# Reading the interface between a nanobody and a helix-turn-helix protein

The starting design is a nanobody modelled against an HTH domain-containing protein from Bacillota. All structures and binding outcomes here come from computation, not measurement.

Target: MTKKFFSEQQQAQLKLNPYVKTVSAKAITYTDEFKEFFIDEYDKGKYPSEIFLDAGFDIEALGPARIRRASNRWRTAYKEHGLTGLEDARKHTSGRPLERELSIEEKY

Starting nanobody: QVQLVESGGGLVQPGGRLRLSCAASGFISEIPNVQWYRQSPGTERELVAAIIFAIDRADYGDSVKGRFTISRDNAKTTVYLEMNSLKPEDTATYYCSAVIDSQKYWGRGTQVTVSS

Predicted complex (target, then binder):
């Protein structure tokens, strides 16, 4: 069964993670730093759930579907557009202006 | 067999301080993050402090921010929670949780009682 919403307690706990940008009952967004961390760890051969767990997330609260969708989205975006595929669309920088380097690839 | 053991709990007066320790034993390769929780009877478990070592960042719940500090020793096998300016509302069983080799472990807890 897929979880529908985060409880208030789950939201409060998720907010403590520095990799979380926003969280509500229905949705969570992540910092660009986490998306880059995810890609780098994925390229090293870690499964998506392991990457989220290592980043301090409660993976049972997120659930496998949410983790899988985020993984697929970020890996696809990175393959197609590199670092800019992971960034806020309003950041218009040529090349790779970020201080961090991303590595690639996917598996859950 | 990885085990987490909390220590350093006890009885302390309001305004006092305690230092909790969370030590990992067994086969230890890496501990990417550690979290401290607390729970009082009749309440749900509350996350009070967390540290992610890869980015050297700690975060604290609003009720303890500015009073609690999380750190670790150089051997990377013991994590501390320094608790200052303790209040009666900090009375709880404190649990550490750590991710070790991409698996989450919990300690059995240590009791902290803040009472005049």
């Amino acid at each position: 069964m897929t979880k529908k919403f985060f409880s208030e307690q789950q939201q409060a706990q998720l907010k403590l993670n520095p990799y979380v940008k926003t969280v509500s009952a229905k949705a969570i967004t992540y910092t660009d730093e986490f998306k880059e961390f995810f890609i780098d760890e994925y390229d090293k051969g870690k499964y998506p759930s392991e990457i989220f767990l290592d980043a301090g997330f409660d993976i049972e609260a997120l659930g496998p579907a949410r983790i899988r969708r985020a993984s697929n989205r970020w890996r696809t975006a990175y393959k197609e557009h590199g670092l800019t595929g992971l960034e806020d669309a309003r950041k218009h920088t040529s090349g790779r202006p970020l201080e961090r380097e991303l590595s690639i690839e996917e598996k859950y | 067999q990885v085990q987490l053991v909390e220590s350093g709990g006890g009885l302390v007066q309001p305004g006092g301080r305690l230092r909790l320790s969370c030590a990992a034993s067994g086969f230890i390769s890496e501990i990417p993050n550690v979290q401290w929780y607390r729970q009082s009877p009749g309440t749900e478990r509350e996350l009070v402090a967390a540290i992610i070592f890869a980015i050297d960042r700690a975060d604290y719940g609003d009720s303890v921010k500015g009073r609690f500090t999380i750190s670790r020793d150089n051997a990377k096998t013991t994590v501390y929670l320094e608790m200052n300016s303790l209040k009666p509302e900090d009375t709880a069983t404190y649990y550490c949780s750590a991710v070790i080799d991409s698996q989450k472990y919990w300690g059995r807890g240590t009791q902290v009682t803040v009472s005049s």

Numbering is sequential along each chain, not by an antibody scheme.

In CDR1, the nanobody's Pro32 rests on target Asp54, while Asn33 and Gln35 hydrogen-bond to the target backbone at Leu53, Asp54 and Gly56. CDR2 covers target Leu16, Pro18 and Tyr19, and CDR3 meets the helix carrying Glu50, Leu53 and Asp54. Framework residues reach target Gln9, Gln13 and Leu16. This design is our first lead, and every mutation is made in the nanobody.

## Round 1: Asn33 to Tyr

Relative to the current lead, Asn33 to Tyr is predicted to strongly disfavor complex formation. Asn33 hydrogen-bonds to the backbone of target Leu53 and Asp54 and touches Gly56, whereas the mutant has no reliable placement. Tyrosine is probably too long to fit here.

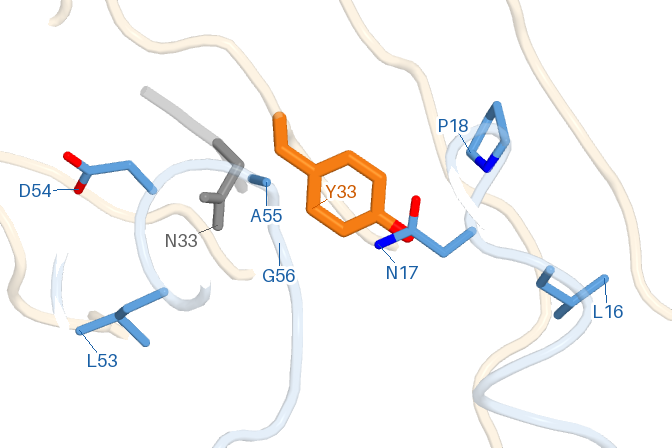
Asn33 to Tyr near target Leu53, Asp54 and Gly56, with the old side chain gray, the new one orange and the target blue. Only one of the repeated predictions is pictured each time, with dashes for its possible hydrogen bonds; some don't hold up in repeat predictions, and the text doesn't count them.

## Round 2: Pro32 to Val and Asn33 to Ser

The computed verdict on Pro32 to Val with Asn33 to Ser is a large loss. The original pair grips target Leu53, Asp54 and Gly56, but the new pair yields no convincing complex. We cannot separate their effects.

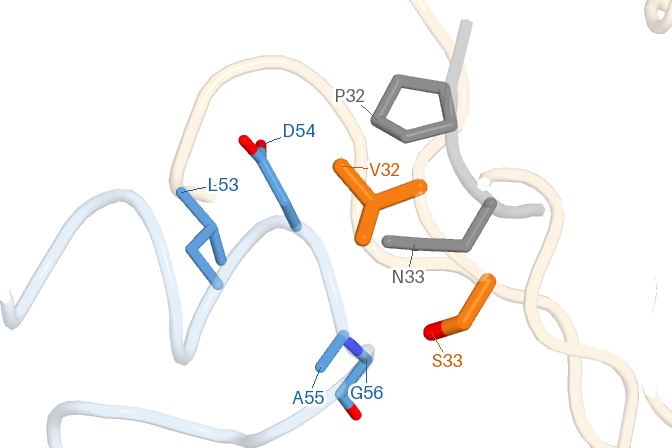
Pro32 to Val and Asn33 to Ser beside target Leu53, Asp54 and Gly56.

## Round 3: Ile52 to Lys

Introduced into the nanobody, Ile52 to Lys severely compromises predicted affinity. Isoleucine lies against target Pro18 and Tyr19; with lysine, the docking becomes uncertain. Burying a charge against these rings is likely costly.

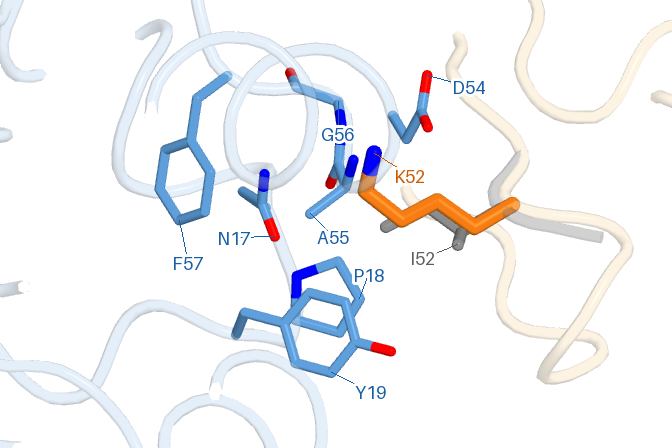
Ile52 to Lys, overlaid on the earlier pose, near target Pro18 and Tyr19.

## Round 4: Ile52 to Phe and Ala54 to Arg

With Ile52 to Phe and Ala54 to Arg installed, the nanobody is expected to be a far superior binder, and it becomes the current lead. Phe52 keeps target Pro18 and trades Tyr19 for Asn17. Arg54 reaches target Phe37, which alanine did not engage, although it sits near the like charge of Lys46.

Elsewhere, nanobody Ser102 gains a hydrogen bond to Lys46, and Asn33 leaves Gly56. Aromatic rings pack well on proline, and arginine can lie along a ring, so either mutation could contribute.

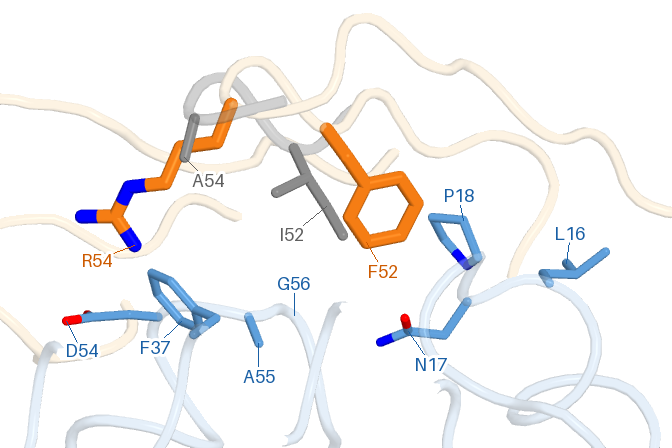
Ile52 to Phe and Ala54 to Arg with target Asn17, Pro18 and Phe37.

## Round 5: Asn33 to His and Arg54 to Phe

Under Asn33 to His and Arg54 to Phe, modelled binding is about the same, so the lead stands. His33 touches target Gly56 and shifts the backbone hydrogen bonding from Asp54 to Leu53 and Gly56. Phe54 keeps target Phe37 without the charge repulsion, but nanobody Ser102 loses its bond to Lys46. Gains and losses may cancel.

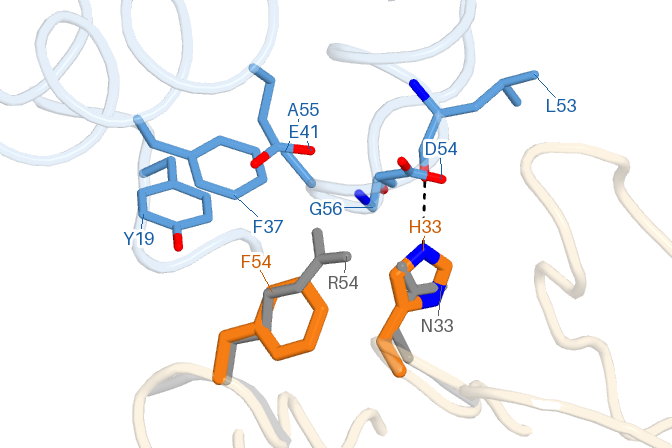
Asn33 to His and Arg54 to Phe with target Phe37, Leu53 and Gly56.

## Round 6: Ser102 to Ala

The predicted consequence of Ser102 to Ala is weakened binding. Alanine still touches target Glu50 but loses serine's hydrogen bonds to Lys46 and Asp54. Nanobody Arg54 is no longer close to Lys46, yet that relief apparently cannot replace the hydroxyl.

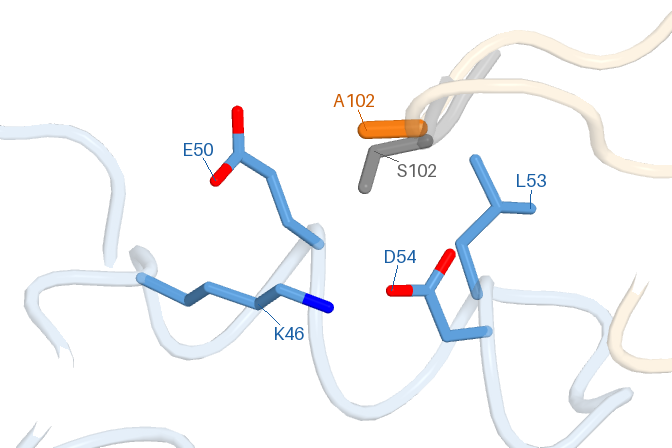
Ser102 to Ala among target Lys46, Glu50 and Asp54.

## Round 7: Ile55 to Val and Lys104 to Thr

Against the current lead, Ile55 to Val with Lys104 to Thr seems, in the model, to greatly disfavor the complex. In the lead, Ile55 covers target Pro18 and Tyr19, and Lys104 leans on Leu53. The mutant finds no dependable pose, perhaps because one or both shorter side chains fall short.

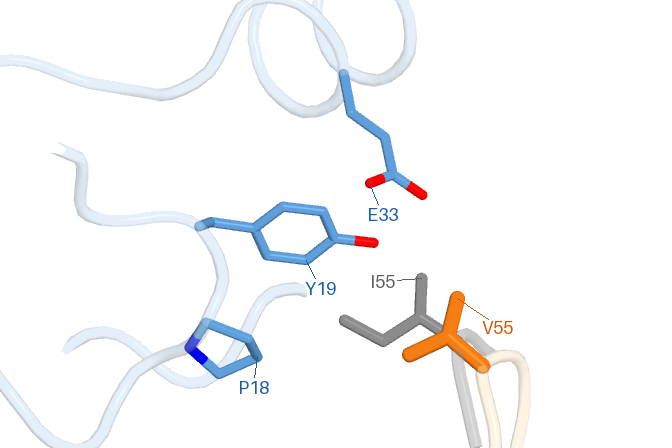
Ile55 to Val, overlaid on the earlier pose, near target Pro18 and Tyr19.

## Round 8: Phe52 to Tyr and Ser102 to Gln

For Phe52 to Tyr with Ser102 to Gln, the predicted verdict is a heavy loss. No trustworthy complex emerges. Tyrosine adds a hydroxyl to the ring meeting target Asn17 and Pro18, while glutamine may overshoot serine's partners, target Lys46 and Asp54.

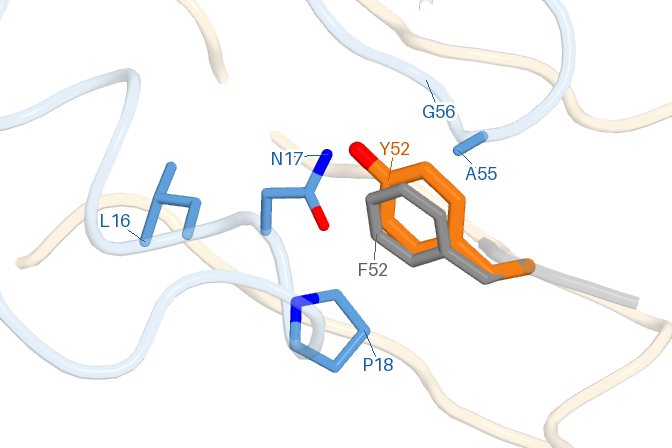
Phe52 to Tyr, overlaid on the earlier pose, near target Asn17 and Pro18.

## Round 9: Phe52 to Leu and Ser102 to Ile

Introducing Phe52 to Leu and Ser102 to Ile sharply lowers computed affinity, and the binding mode is unresolved. Leucine offers target Pro18 no flat ring, and isoleucine's side chain cannot hydrogen-bond to target Lys46 or Asp54. Either could be responsible.

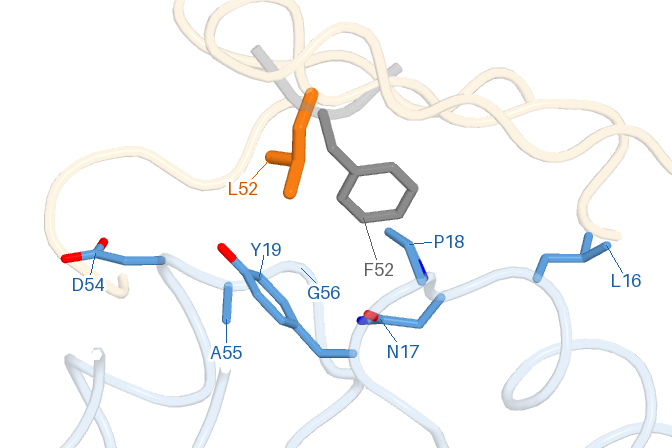
Phe52 to Leu, overlaid on the earlier pose, near target Asn17 and Pro18.

## Round 10: Asn33 to Ile and Phe52 to Leu

Carrying Asn33 to Ile and Phe52 to Leu, the nanobody is predicted to be a far inferior binder. It cannot be placed with confidence, having lost both the amide that bonds to target Asp54 and the ring on Pro18. Leu52 recurs from round 9, making it a suspect, though it is never tested alone.

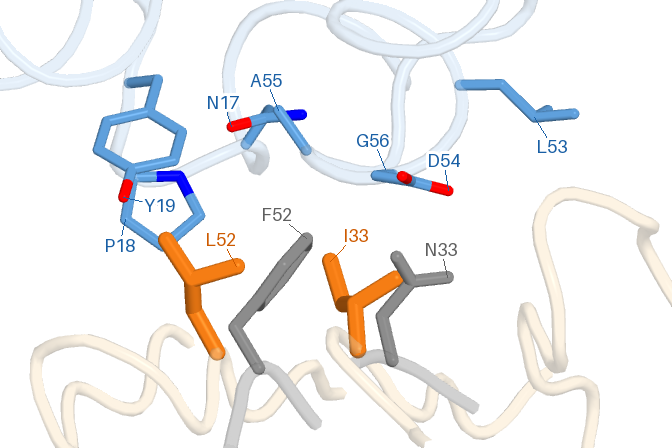
Asn33 to Ile and Phe52 to Leu near target Pro18, Asp54 and Gly56.

## Round 11: Phe52 to Tyr and Ser102 to Val

Under Phe52 to Tyr and Ser102 to Val, predicted binding is much worse, again without a settled pose. Valine removes the hydroxyl serving target Lys46 and Asp54, which may be damaging in itself, so the effect of tyrosine beside target Pro18 remains unclear.

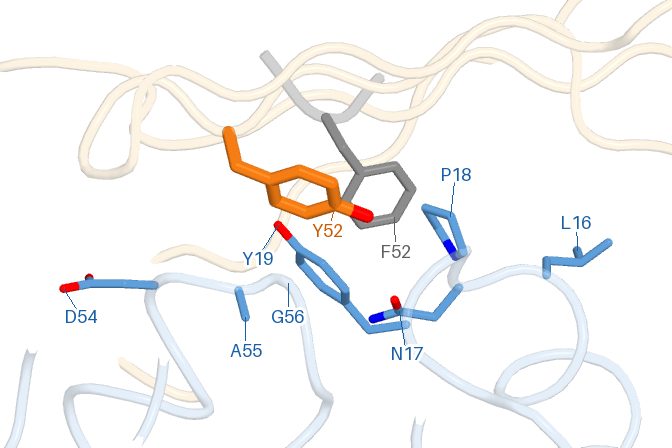
Phe52 to Tyr near target Asn17, Pro18 and Tyr19.

## Round 12: Asn33 to Val and Ile55 to Leu

The expected consequence of Asn33 to Val with Ile55 to Leu is strengthened binding, and this pair joins the current lead. Val33 gives up the hydrogen bond to target Asp54 and settles against Gly56, where the absence of a side chain permits close packing. Leu55 keeps target Pro18 and Tyr19. Better shape matching is plausible at either site, and the hydrogen bond appears dispensable.

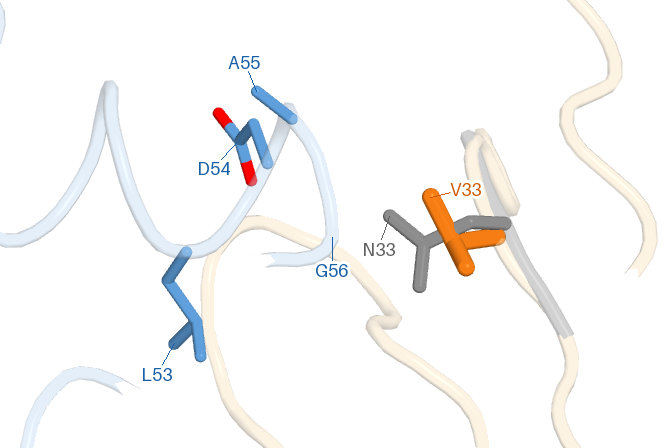
Asn33 to Val beside target Asp54 and Gly56.

## Round 13: Leu55 to Phe

Compared with the current lead, Leu55 to Phe is predicted to disfavor complex formation. Both residues touch target Pro18 and Tyr19, so the contacts do not explain the difference.

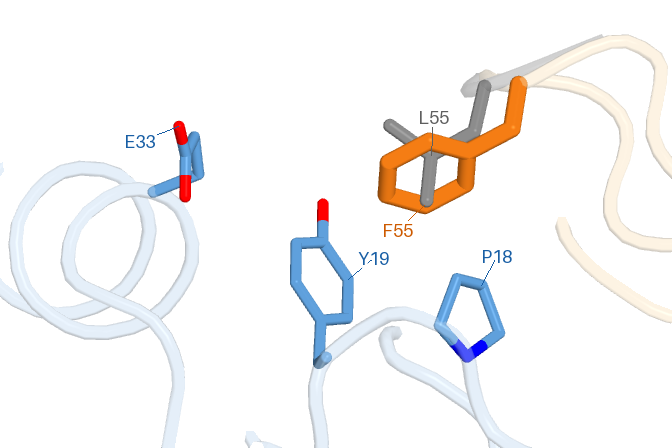
Leu55 to Phe against target Pro18 and Tyr19.

## Round 14: Leu55 to Tyr

The modelled verdict on Leu55 to Tyr is a large loss. Tyrosine keeps target Tyr19 and hydrogen-bonds to Glu33, but leaves Pro18. An added hydrogen bond may not repay lost nonpolar packing, especially when water can already satisfy the glutamate.

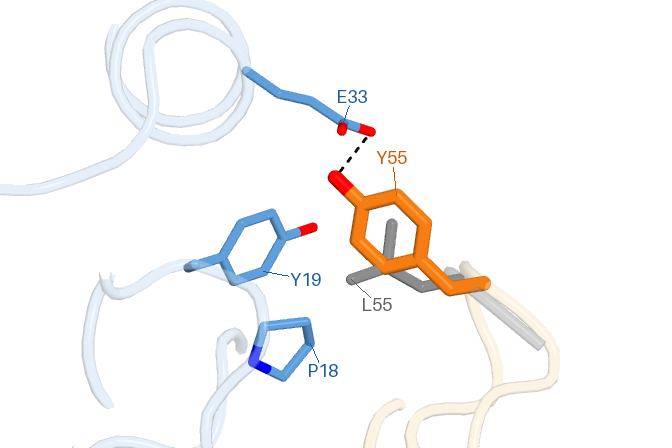
Leu55 to Tyr with target Pro18, Tyr19 and Glu33.

## Round 15: Asp59 to Met and Val99 to Leu

Introduced together, Asp59 to Met and Val99 to Leu reduce predicted affinity. Met59 keeps target Leu16 and adds Pro18, while Leu99 keeps target Leu53 and exchanges Asp54 for Gly56. The contacts reveal no clear culprit, but extra hydrophobic bulk is no guarantee of a better fit.

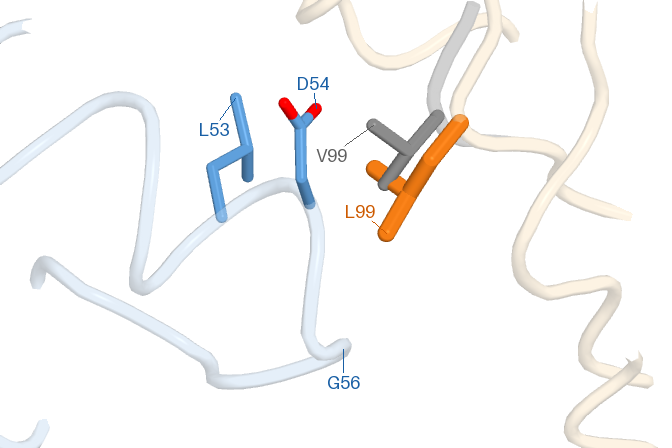
Val99 to Leu near target Leu53, Asp54 and Gly56.

## Round 16: Pro32 to Ser

With Pro32 to Ser installed, the nanobody is predicted to be a superior binder and takes the lead. Serine rests on target Asp54 just as proline does, so contacts alone leave the gain unexplained. A freer backbone or a polar neighbor for the carboxylate might help.

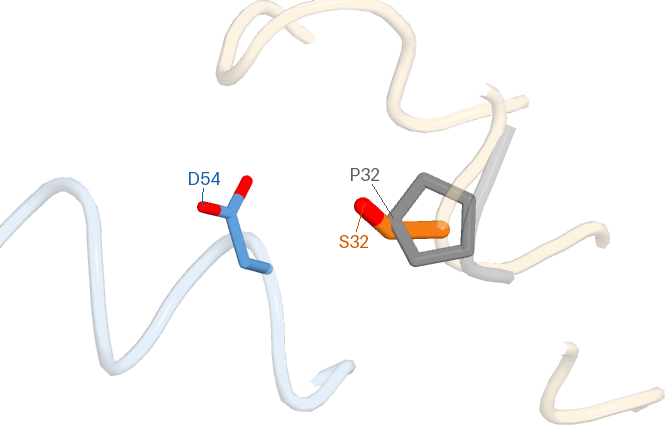
Pro32 to Ser beside target Asp54.

## The final design

The best design carries Pro32 to Ser, Asn33 to Val, Ile52 to Phe, Ala54 to Arg and Ile55 to Leu. Its interface is confidently modelled, and its predicted binding is far better than at the start.

Final nanobody: QVQLVESGGGLVQPGGRLRLSCAASGFISEISVVQWYRQSPGTERELVAAIFFRLDRADYGDSVKGRFTISRDNAKTTVYLEMNSLKPEDTATYYCSAVIDSQKYWGRGTQVTVSS

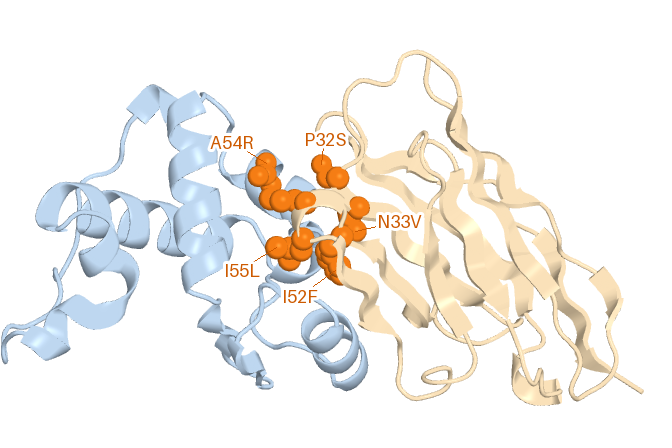
The final complex, with the target pale blue, the nanobody pale orange and the mutated side chains as orange spheres.

## What the target wants

On the target's Asn17 to Tyr19 loop, the predictions favor nonpolar cover from nanobody Phe52 and Leu55. Target Phe37 accepts a large side chain from nanobody position 54, either arginine or, alongside His33, phenylalanine.

Around target Asp54 and Gly56, they favor compact nanobody residues: Ser32, Val33 and especially Ser102, whose hydroxyl bonds to target Lys46 and Asp54. Nanobody Val99 and Lys104 cover target Leu53, while Gln35, Arg57 and the framework contacts persist untested.

The predictions argue against lysine at nanobody position 52, tyrosine at 33, aromatic rings at 55 and removal of the hydroxyl at 102. Leucine and tyrosine at 52 also warrant caution, although both are seen only in combination with other mutations.